The target is a winged helix family two-component transcriptional regulator from Odoribacter.

Target sequence: MTTIHLLYVDDEENWLNAVGQILQTGEFVVDTATDGEMALQKMAEQRYDMILLDVRLKEENGWELVRRFKQVQREVAVVLFTSDYEVERLTDVFGVGVEDYLEKSSDIGILANRLKALHYRFVKSREQQECYRIASEVFFRVNAGILVVKGKERYLKSNEACLLKLLCRKMGTVVKIEELYAGIWGKAILFDSKDKALRNLVSELRKTLEGTGLEIRNKRFAGYCLKGE

Starting nanobody, numbered sequentially along the chain: QVQLQESGGGLVQAGGSLRLSCAASGRIGSNILMGWFRQAPGTEREFVAAITFSSGTEYYADSVKGRFTISIDKAKNTVYLQMNSLKPEDTAVYYCAAFSFSSRSEPSIYWGQGTQVTVSS

This is the structural model for those sequences.
Amino acid sequence: MTTIHLLYVDDEENWLNAVGQILQTGEFVVDTATDGEMALQKMAEQRYDMILLDVRLKEENGWELVRRFKQVQREVAVVLFTSDYEVERLTDVFGVGVEDYLEKSSDIGILANRLKALHYRFVKSREQQECYRIASEVFFRVNAGILVVKGKERYLKSNEACLLKLLCRKMGTVVKIEELYAGIWGKAILFDSKDKALRNLVSELRKTLEGTGLEIRNKRFAGYCLKGE
Amino acid sequence: QVQLQESGGGLVQAGGSLRLSCAASGRIGSNILMGWFRQAPGTEREFVAAITFSSGTEYYADSVKGRFTISIDKAKNTVYLQMNSLKPEDTAVYYCAAFSFSSRSEPSIYWGQGTQVTVSS
């Protein structure tokens, strides 16, 4: 059973408290915030899987708030929660990074099930669409394990794709050896240092990156960083 | 407007039982959730139990699950809370609540005046 960390944002305090407690069903851990600043403060303290946001916050531009949420946590799913039917017809909702909307309902169990289904879909959709432009003519399609160099596809082995993903997420900064190893293999090696397996993998990825202008720089005893032009 | 009137509170020994009633008057729609919250001195109001009018779906706080039972009489617009195996920790003012899901600028929650439940050890 997967626990979903939910941040519920609504300026109607009694409503927020009551509905938030009802949503707490053992599959959700629910935090609440009465305004955007409180929400951002809580997001600085922990990561959330989803934000449930009332569309009509009295003193804030809800669309700008969604952009701020995504700046703090790019992968967070933002879902609008509304009693206003006209919001369903706003095509620009998805243009600001809102994943979906849910109508307020007296059947909280159905609402909870809808949130769980949306969470699964948002996670799956982001994995399918993850793509990095890492140089002017170099694109990395993470889920497919394909590097596109000047329009030509280069196939990455599973571990090469994982390594490149980790480096792309922190491009220009050092990724620690421990972080790289954990992200690629997920467990400790019983023999040999973690460096040997990682060094071999970096050597293979460097060959795959030939002609791209990208460079994997070794920062001895610290990790690796991906640099480009 | 909806008005809520609680009854059934009182003093009871630990391990005892009480049954709270909440009668709703005024315009009660079919898309309404009713239930109970409680507040002990120096604490925030906390959820106890709720029931959906349309589906009869019941919701319980973990602290009361298995001990409390919520039910509804639609004909009387009345919600009941059967409280069994009461503990001193259950001592609080119990408030009936009705959640309105209107798209208009009505209050989203209607509250009763509260009824005191005291559980002595």
């Amino acid at each position: 059973m997967t626990t979903i960390h939910l941040l519920y944002v609504d300026d109607e305090e009694n409503w927020l408290n009551a509905v938030g407690q009802i949503l707490q069903t053992g599959e959700f851990v629910v935090d609440t915030a009465t305004d955007g600043e409180m929400a951002l403060q809580k997001m600085a303290e922990q990561r959330y899987d989803m934000i449930l946001l009332d569309v009509r916050l009295k003193e804030e531009n809800g669309w700008e708030l969604v952009r701020r949420f995504k700046q703090v946590q790019r992968e967070v799913a933002v879902v609008l929660f509304t009693s206003d039917y006209e919001v369903e017809r706003l095509t620009d909702v998805f243009g600001v990074g809102v994943e979906d909307y849910l109508e307020k309902s007296s059947d909280i169990g159905i609402l909870a099930n809808r949130l769980k289904a949306l969470h699964y879909r948002f996670v799956k959709s982001r994995e399918q669409q993850e793509c990095y432009r890492i140089a002017s003519e170099v694109f990395f399609r993470v889920n497919a394990g394909i590097l596109v160099v000047k329009g030509k596809e280069r196939y990455l082995k599973s571990n090469e794709a994982c390594l490149l993903k980790l480096l792309c997420r922190k491009m220009g900064t050092v990724v620690k050896i421990e972080e790289l190893y954990a992200g690629i293999w997920g467990k400790a090696i019983l023999f040999d240092s973690k460096d040997k397996a990682l060094r071999n993998l970096v050597s293979e990825l460097r060959k795959t990156l030939e002609g791209t202008g990208l460079e994997i720089r070794n920062k001895r005893f610290a990790g690796y960083c991906l640099k480009g032009e | 407007q909806v008005q809520l009137q609680e009854s059934g509170g009182g003093l009871v020994q630990a391990g005892g039982s009480l049954r709270l009633s909440c009668a709703a008057s005024g315009r009660i729609g079919s898309n309404i959730l009713m239930g109970w919250f409680r507040q002990a001195p120096g604490t925030e109001r906390e959820f106890v139990a709720a029931i959906t009018f349309s589906s009869g779906t019941e919701y319980y706080a973990d602290s009361v699950k298995g001990r409390f039972t919520i039910s509804i009489d639609k004909a009387k617009n009345t919600v009941y809370l059967q409280m069994n195996s009461l503990k001193p920790e259950d001592t609080a003012v119990y408030y009936c609540a009705a959640f309105s899901f209107s798209s208009r600028s009505e209050p989203s929650i209607y509250w009763g005046q509260g009824t005191q439940v005291t559980v002595s050890s």

All structures and binding outcomes here are computed predictions, and none has been checked by experiment.

## Step 1: Y59V and S108Y

Might the Y59V, S108Y variant be expected to bind more poorly than the starting binder?

Result: Yes, poorer binding is expected. In CDR2, Y59 packs against target I22, I108 and G109 and hydrogen-bonds to the backbone of the latter two. Binder S108, in CDR3, only grazes target W15. The variant cannot be placed reliably. Valine lacks tyrosine's reach and hydroxyl, a plausible cost, but either mutation could be responsible. The starting binder remains the template, the best design so far.

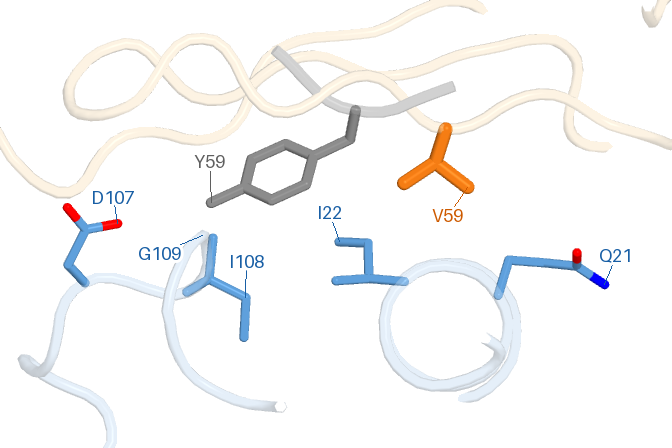
Y59V near target I22, I108 and G109, with the old side chain gray, the new one orange and target residues blue. Dashes in these pictures mark polar contacts in a single prediction; some don't hold up in repeat predictions, and the text doesn't count them.

## Step 2: F101W

If F101W is introduced, what happens to predicted binding?

Result: It decreases. F101, in CDR3, lies between target W15, on a helix, and the target's K104–S106 loop. With tryptophan, no dependable pose emerges, suggesting that this site suits the size and shape of a phenyl ring. The template stays.

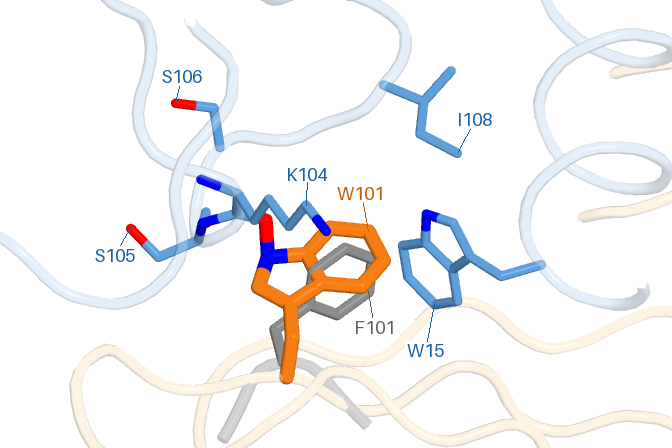
F101W beside target W15 and K104–S106.

## Step 3: N31G and S103L

With N31G and S103L, is modelled binding tightened or loosened?

Result: Loosened, by the look of it. N31, in CDR1, hydrogen-bonds to both the backbone and side chain of target S106, while binder S103, in CDR3, just brushes target S83. The variant's position is uncertain. Glycine has no amide side chain to offer, which may matter, though leucine's effect cannot be separated. Neither is kept.

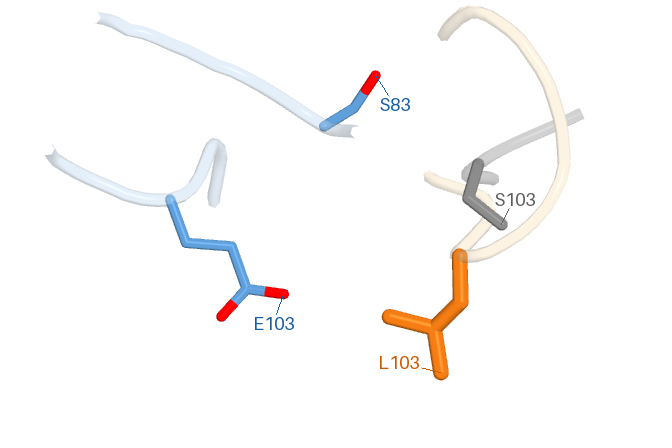
S103L near target S83 and E103, with the two designs superimposed.

## Step 4: F99M and E106R

Do F99M and E106R, both in CDR3, hurt predicted binding?

Result: No, they help. Binder E106 has no lasting target contact, whereas R106 forms salt bridges with target D10, D11 and D54 and hydrogen-bonds to the backbone of target R56. A positive charge plausibly suits this acidic cluster better than a negative one.

F99 packs on target W15, A18 and V19, and the more flexible M99 settles against W15 and I22. Binder S55 loses its hydrogen bond to target D107, and binder I109 its packing on W15. The gain belongs to the pair, and both mutations enter the template.

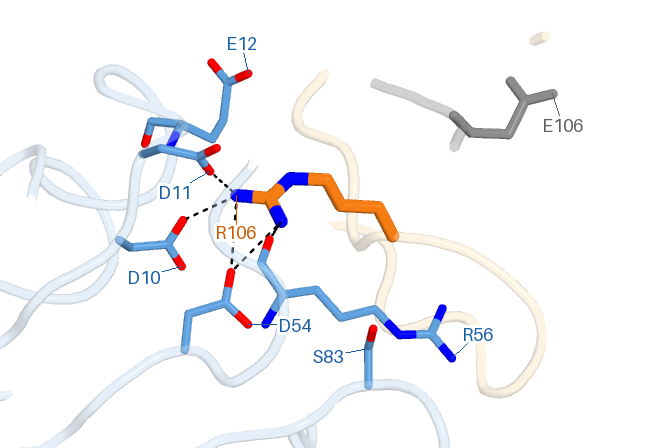
E106R among target D10, D11, D54 and R56, with the two designs superimposed.

## Step 5: F101E and S103K

Is the F101E, S103K variant predicted to bind at least as well as the template?

Result: No, it falls far short. F101 rests on target W15 and K104–S106, while S103 skims the target's S83–Y85 stretch. The variant finds no convincing pose. Putting a charge where a nonpolar ring packs is probably costly, although the lysine may contribute. Both are dropped.

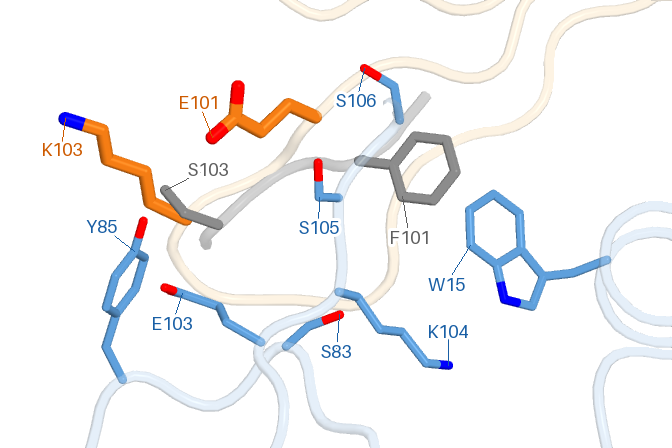
F101E and S103K near target W15, S83, Y85 and K104–S106.

## Step 6: T52S and M99A

Might the T52S, M99A variant be expected to bind more poorly?

Result: Yes, much more poorly. T52, in CDR2, packs on target S106 and hydrogen-bonds to its backbone, and M99 covers target W15 and I22. The new contacts cannot be assigned reliably. Serine keeps the hydroxyl but loses a methyl, and alanine is far shorter than methionine, so both may thin the packing. The template holds.

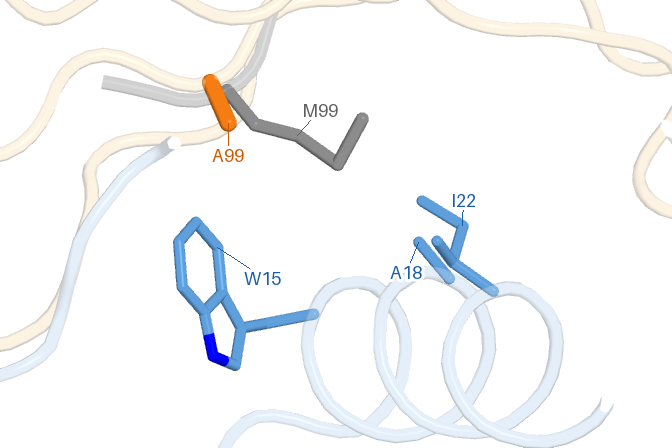
M99A near target W15, A18 and I22, with the two designs superimposed.

## Step 7: L33F and F101L

What happens to predicted binding with L33F and F101L?

Result: It drops sharply. L33, in CDR1, sits against target S106 and I108, and F101 contacts the same S106. No trustworthy arrangement is found for the variant. Both positions stay hydrophobic, so shape may be the problem, through crowding at 33 or loss of the flat ring at 101. Neither carries forward.

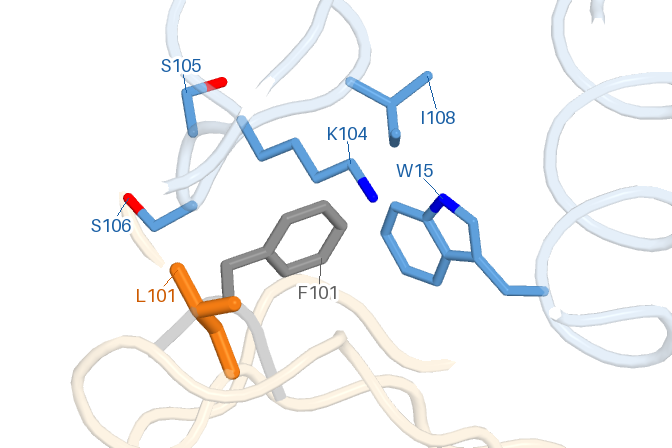
F101L beside target W15, K104–S106 and I108.

## Step 8: F101Y and S103V

Do F101Y and S103V tighten or loosen modelled binding?

Result: They appear to loosen it greatly, and the pose becomes unreliable. Tyrosine adds a hydroxyl to the ring that meets target W15 and K104–S106, perhaps without room or a partner for it. Valine adds branching where S103 lightly touches target S83–Y85, and could also be responsible. The template is unchanged.

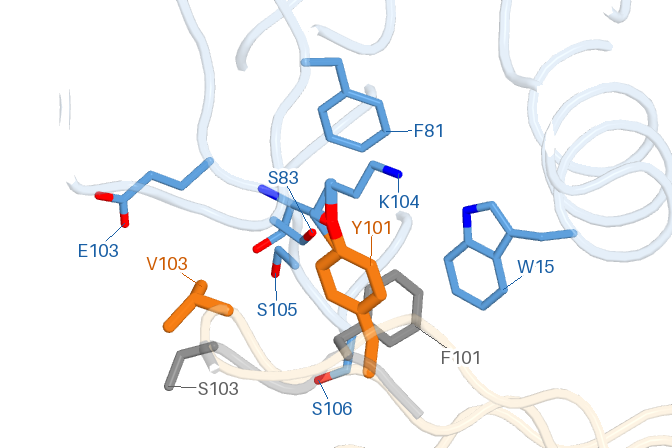
F101Y and S103V near target W15, S83 and K104–S106.

## Step 9: S100G and F101N

Do S100G and F101N hurt predicted binding?

Result: Yes, severely. S100, in CDR3, makes only glancing contact with target W15, which its neighbor F101 packs against. The variant has no well-defined placement. A small, polar asparagine probably cannot replace the ring's packing, and glycine may make the loop floppier. Both are set aside.

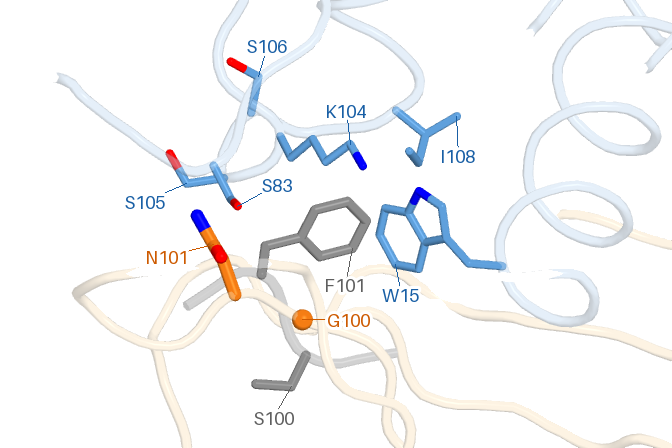
S100G and F101N near target W15 and K104–S106.

## Step 10: S55I and R106F

Does the S55I, R106F variant at least match the template's predicted binding?

Result: No, it falls well below it, and its pose is doubtful. S55, in CDR2, hardly reaches target D107, but R106 pairs with target D10, D11 and D54. Phenylalanine cannot form those salt bridges, making their loss the likelier cause, though isoleucine is not tested separately. The template stands.

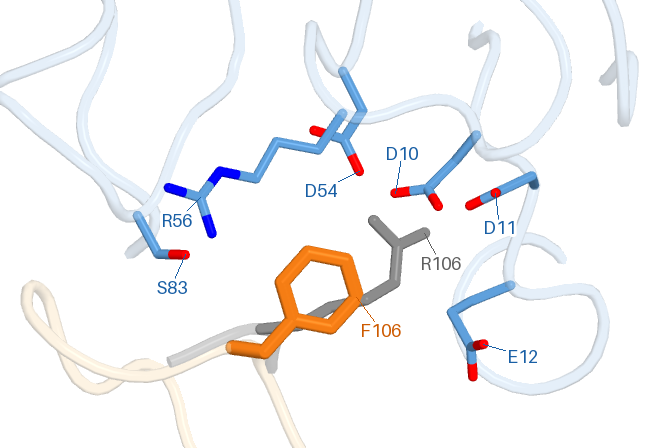
R106F near target D10, D11, D54 and R56.

## Step 11: M99Y and I109W

Might the M99Y, I109W variant be expected to bind more poorly?

Result: Yes, far poorer binding is expected. M99 fits against target W15 and I22, while binder I109, in CDR3, brushes N14, W15 and A18 on the same target helix. The variant cannot be positioned with confidence. Two bulky aromatics may overcrowd this face, although the starting binder accommodates phenylalanine at 99. Neither is retained.

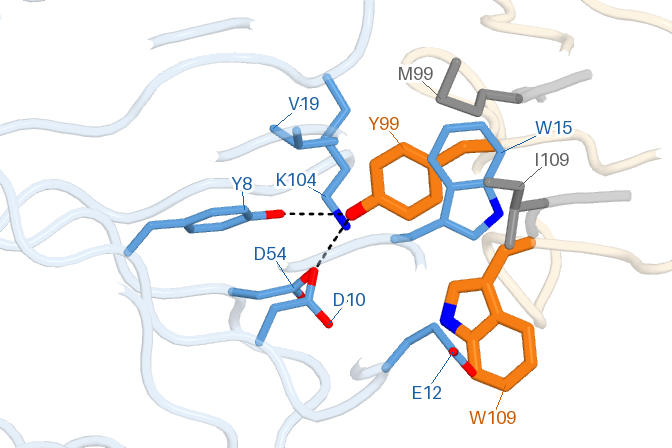
M99Y and I109W near target E12, W15, V19 and K104.

## Step 12: I109L

If I109L is introduced alone, what happens to predicted binding?

Result: It decreases, and no reliable pose remains. I109 touches target N14, W15 and A18 only lightly, so its contacts do not explain the loss. Leucine is the same size but branches farther from the backbone, which might alter how CDR3 sits. Isoleucine stays.

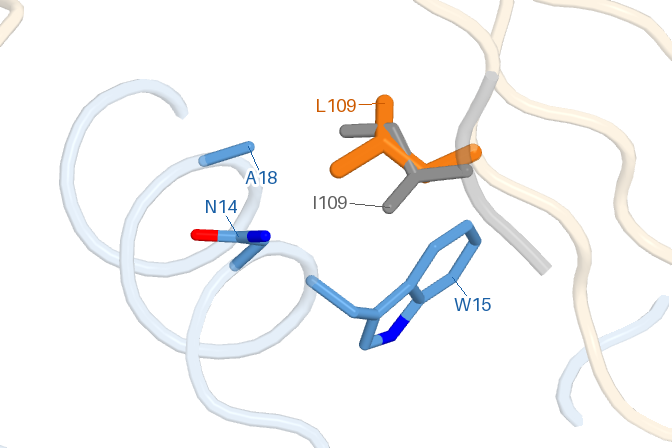
I109L beside target N14, W15 and A18.

## Step 13: S103H and S108W

With S103H and S108W, is modelled binding tightened or loosened?

Result: Much loosened, it seems. These two CDR3 serines have marginal contacts, S103 with target S83–Y85 and S108 with target W15. With rings in their place, the complex is poorly defined. One or both positions may have little spare room despite the light contact. Both serines remain.

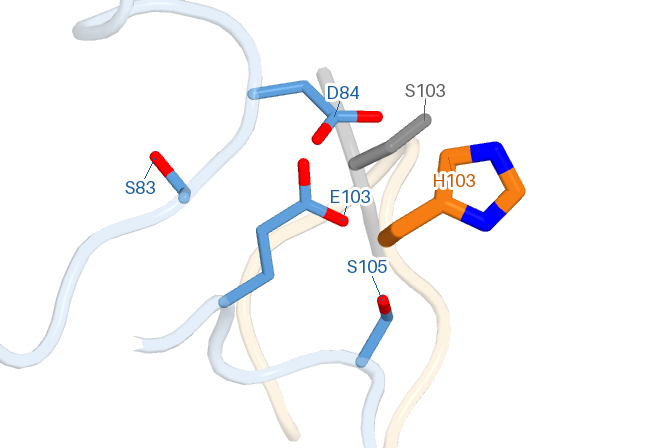
S103H near target S83, D84, E103 and S105.

## Step 14: T57N and Y59Q

Do T57N and Y59Q, both in CDR2, hurt predicted binding?

Result: No, it is essentially unchanged. T57 scarcely meets target D107, whereas N57 packs against it and forms a hydrogen bond. Binder S55 also regains its bond to D107. Q59 packs on target I22 and G109, but lacks Y59's packing on target I108 and its hydrogen bonds to D107 and the I108 and G109 backbone. Gains and losses may cancel. The template stays as it is.

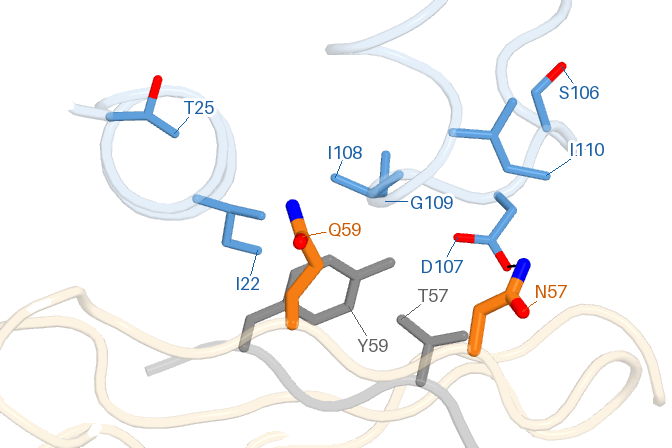
T57N and Y59Q near target I22 and D107–G109.

## Step 15: S100D

Is the S100D variant predicted to bind at least as well as the template?

Result: Yes, and it surpasses it. Serine and aspartate both merely graze target W15, so direct contacts do not account for the gain. Aspartate might help hold CDR3 in shape, but that is conjecture. S100D joins the template.

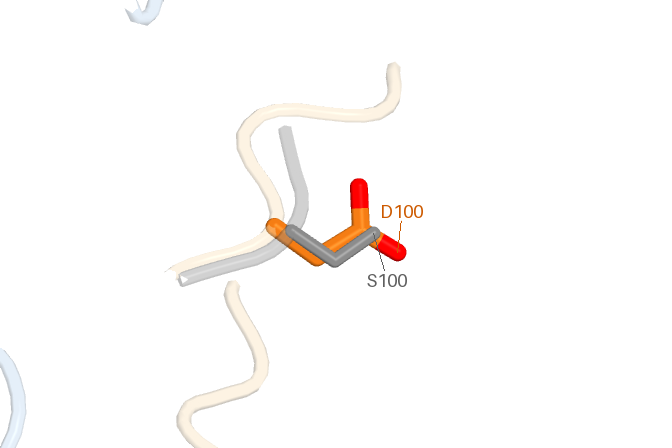
S100D, with no target residue near enough to be drawn.

## Step 16: N31R and F101S

Might the N31R, F101S variant be expected to bind more poorly?

Result: Yes, by a wide margin. N31 now hydrogen-bonds to target K104 and S106, and F101 packs on target W15, K104–S106 and I108. The variant yields no credible pose. Arginine may be too long for asparagine's bonds, and serine offers little packing surface, so two holds on one target loop could fail together. Neither is kept.

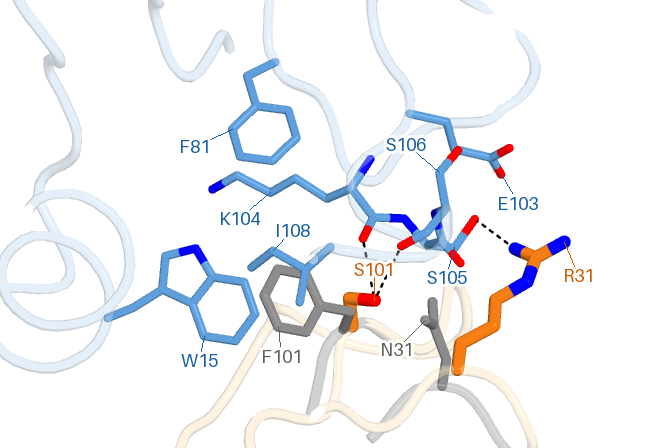
N31R and F101S near target W15, K104–S106 and I108.

## Step 17: T57N and S102G

What happens to predicted binding with T57N and S102G?

Result: It increases. N57 again turns a faint contact with target D107 into a hydrogen bond, this time with Y59 in place. In CDR3, S102 has no persistent contact, and G102 just reaches target S83.

Elsewhere, binder F37 gains packing on target I22, R106 re-forms its salt bridge with target D10, and the backbone of binder S108 bonds to target E12. Binder P107 loses its packing on target W15 and K104. Glycine may let CDR3 resettle, but neither mutation can be credited alone. Both enter the template.

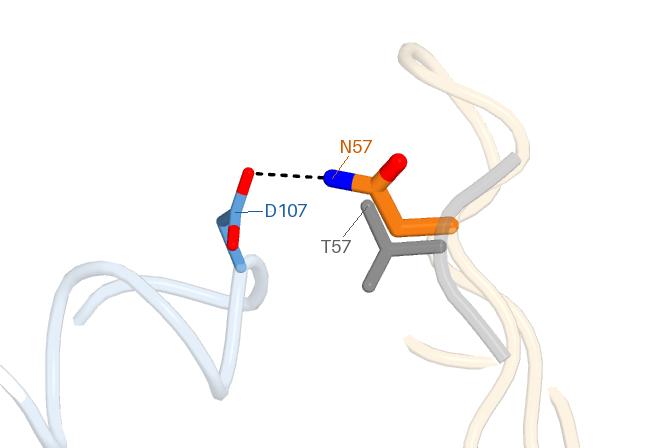
T57N beside target D107.

## What the predictions favor

The best design carries T57N, F99M, S100D, S102G and E106R. It has a confidently modelled interface and is predicted to bind far better than the starting nanobody.

Final sequence: QVQLQESGGGLVQAGGSLRLSCAASGRIGSNILMGWFRQAPGTEREFVAAITFSSGNEYYADSVKGRFTISIDKAKNTVYLQMNSLKPEDTAVYYCAAMDFGSRSRPSIYWGQGTQVTVSS

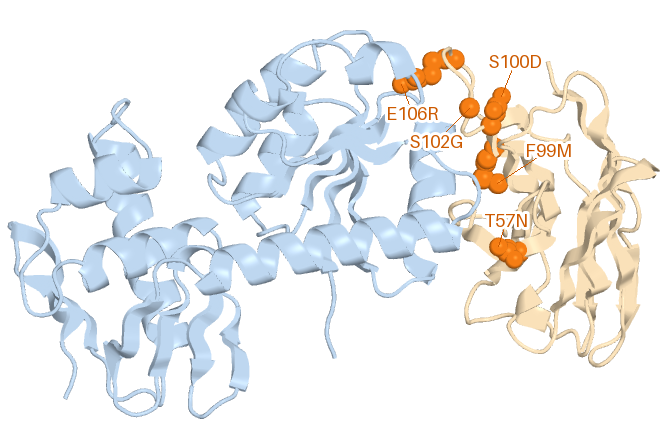
The whole final complex, with the target pale blue, the binder pale orange and side chains that differ from the start as orange spheres.

Along the target helix bearing W15, A18, V19 and I22, the predictions favor well-fitted nonpolar side chains: binder F37, F47, M99, F101 and I109. The framework backbone at R45 and F47 adds hydrogen bonds to target Q21. Phenylalanine appears especially important at 101, since every variant replacing it fares worse, although only tryptophan is tested alone.

Around target K104–I108, they favor hydrogen-bonding side chains at binder N31, T52, N57 and Y59, with L33 supplying packing. At target D10 and D11, they favor a long, positive side chain, binder R106, while the small S108 bonds to neighboring target E12. Aspartate is preferred to serine at binder 100, for reasons the contacts leave open.

The predictions argue against replacing F101 or swapping I109 for leucine. On the weaker evidence of paired mutations, they also discourage removing R106's charge, trimming T52 or M99, replacing N31, or enlarging the binder's serines at 103 and 108.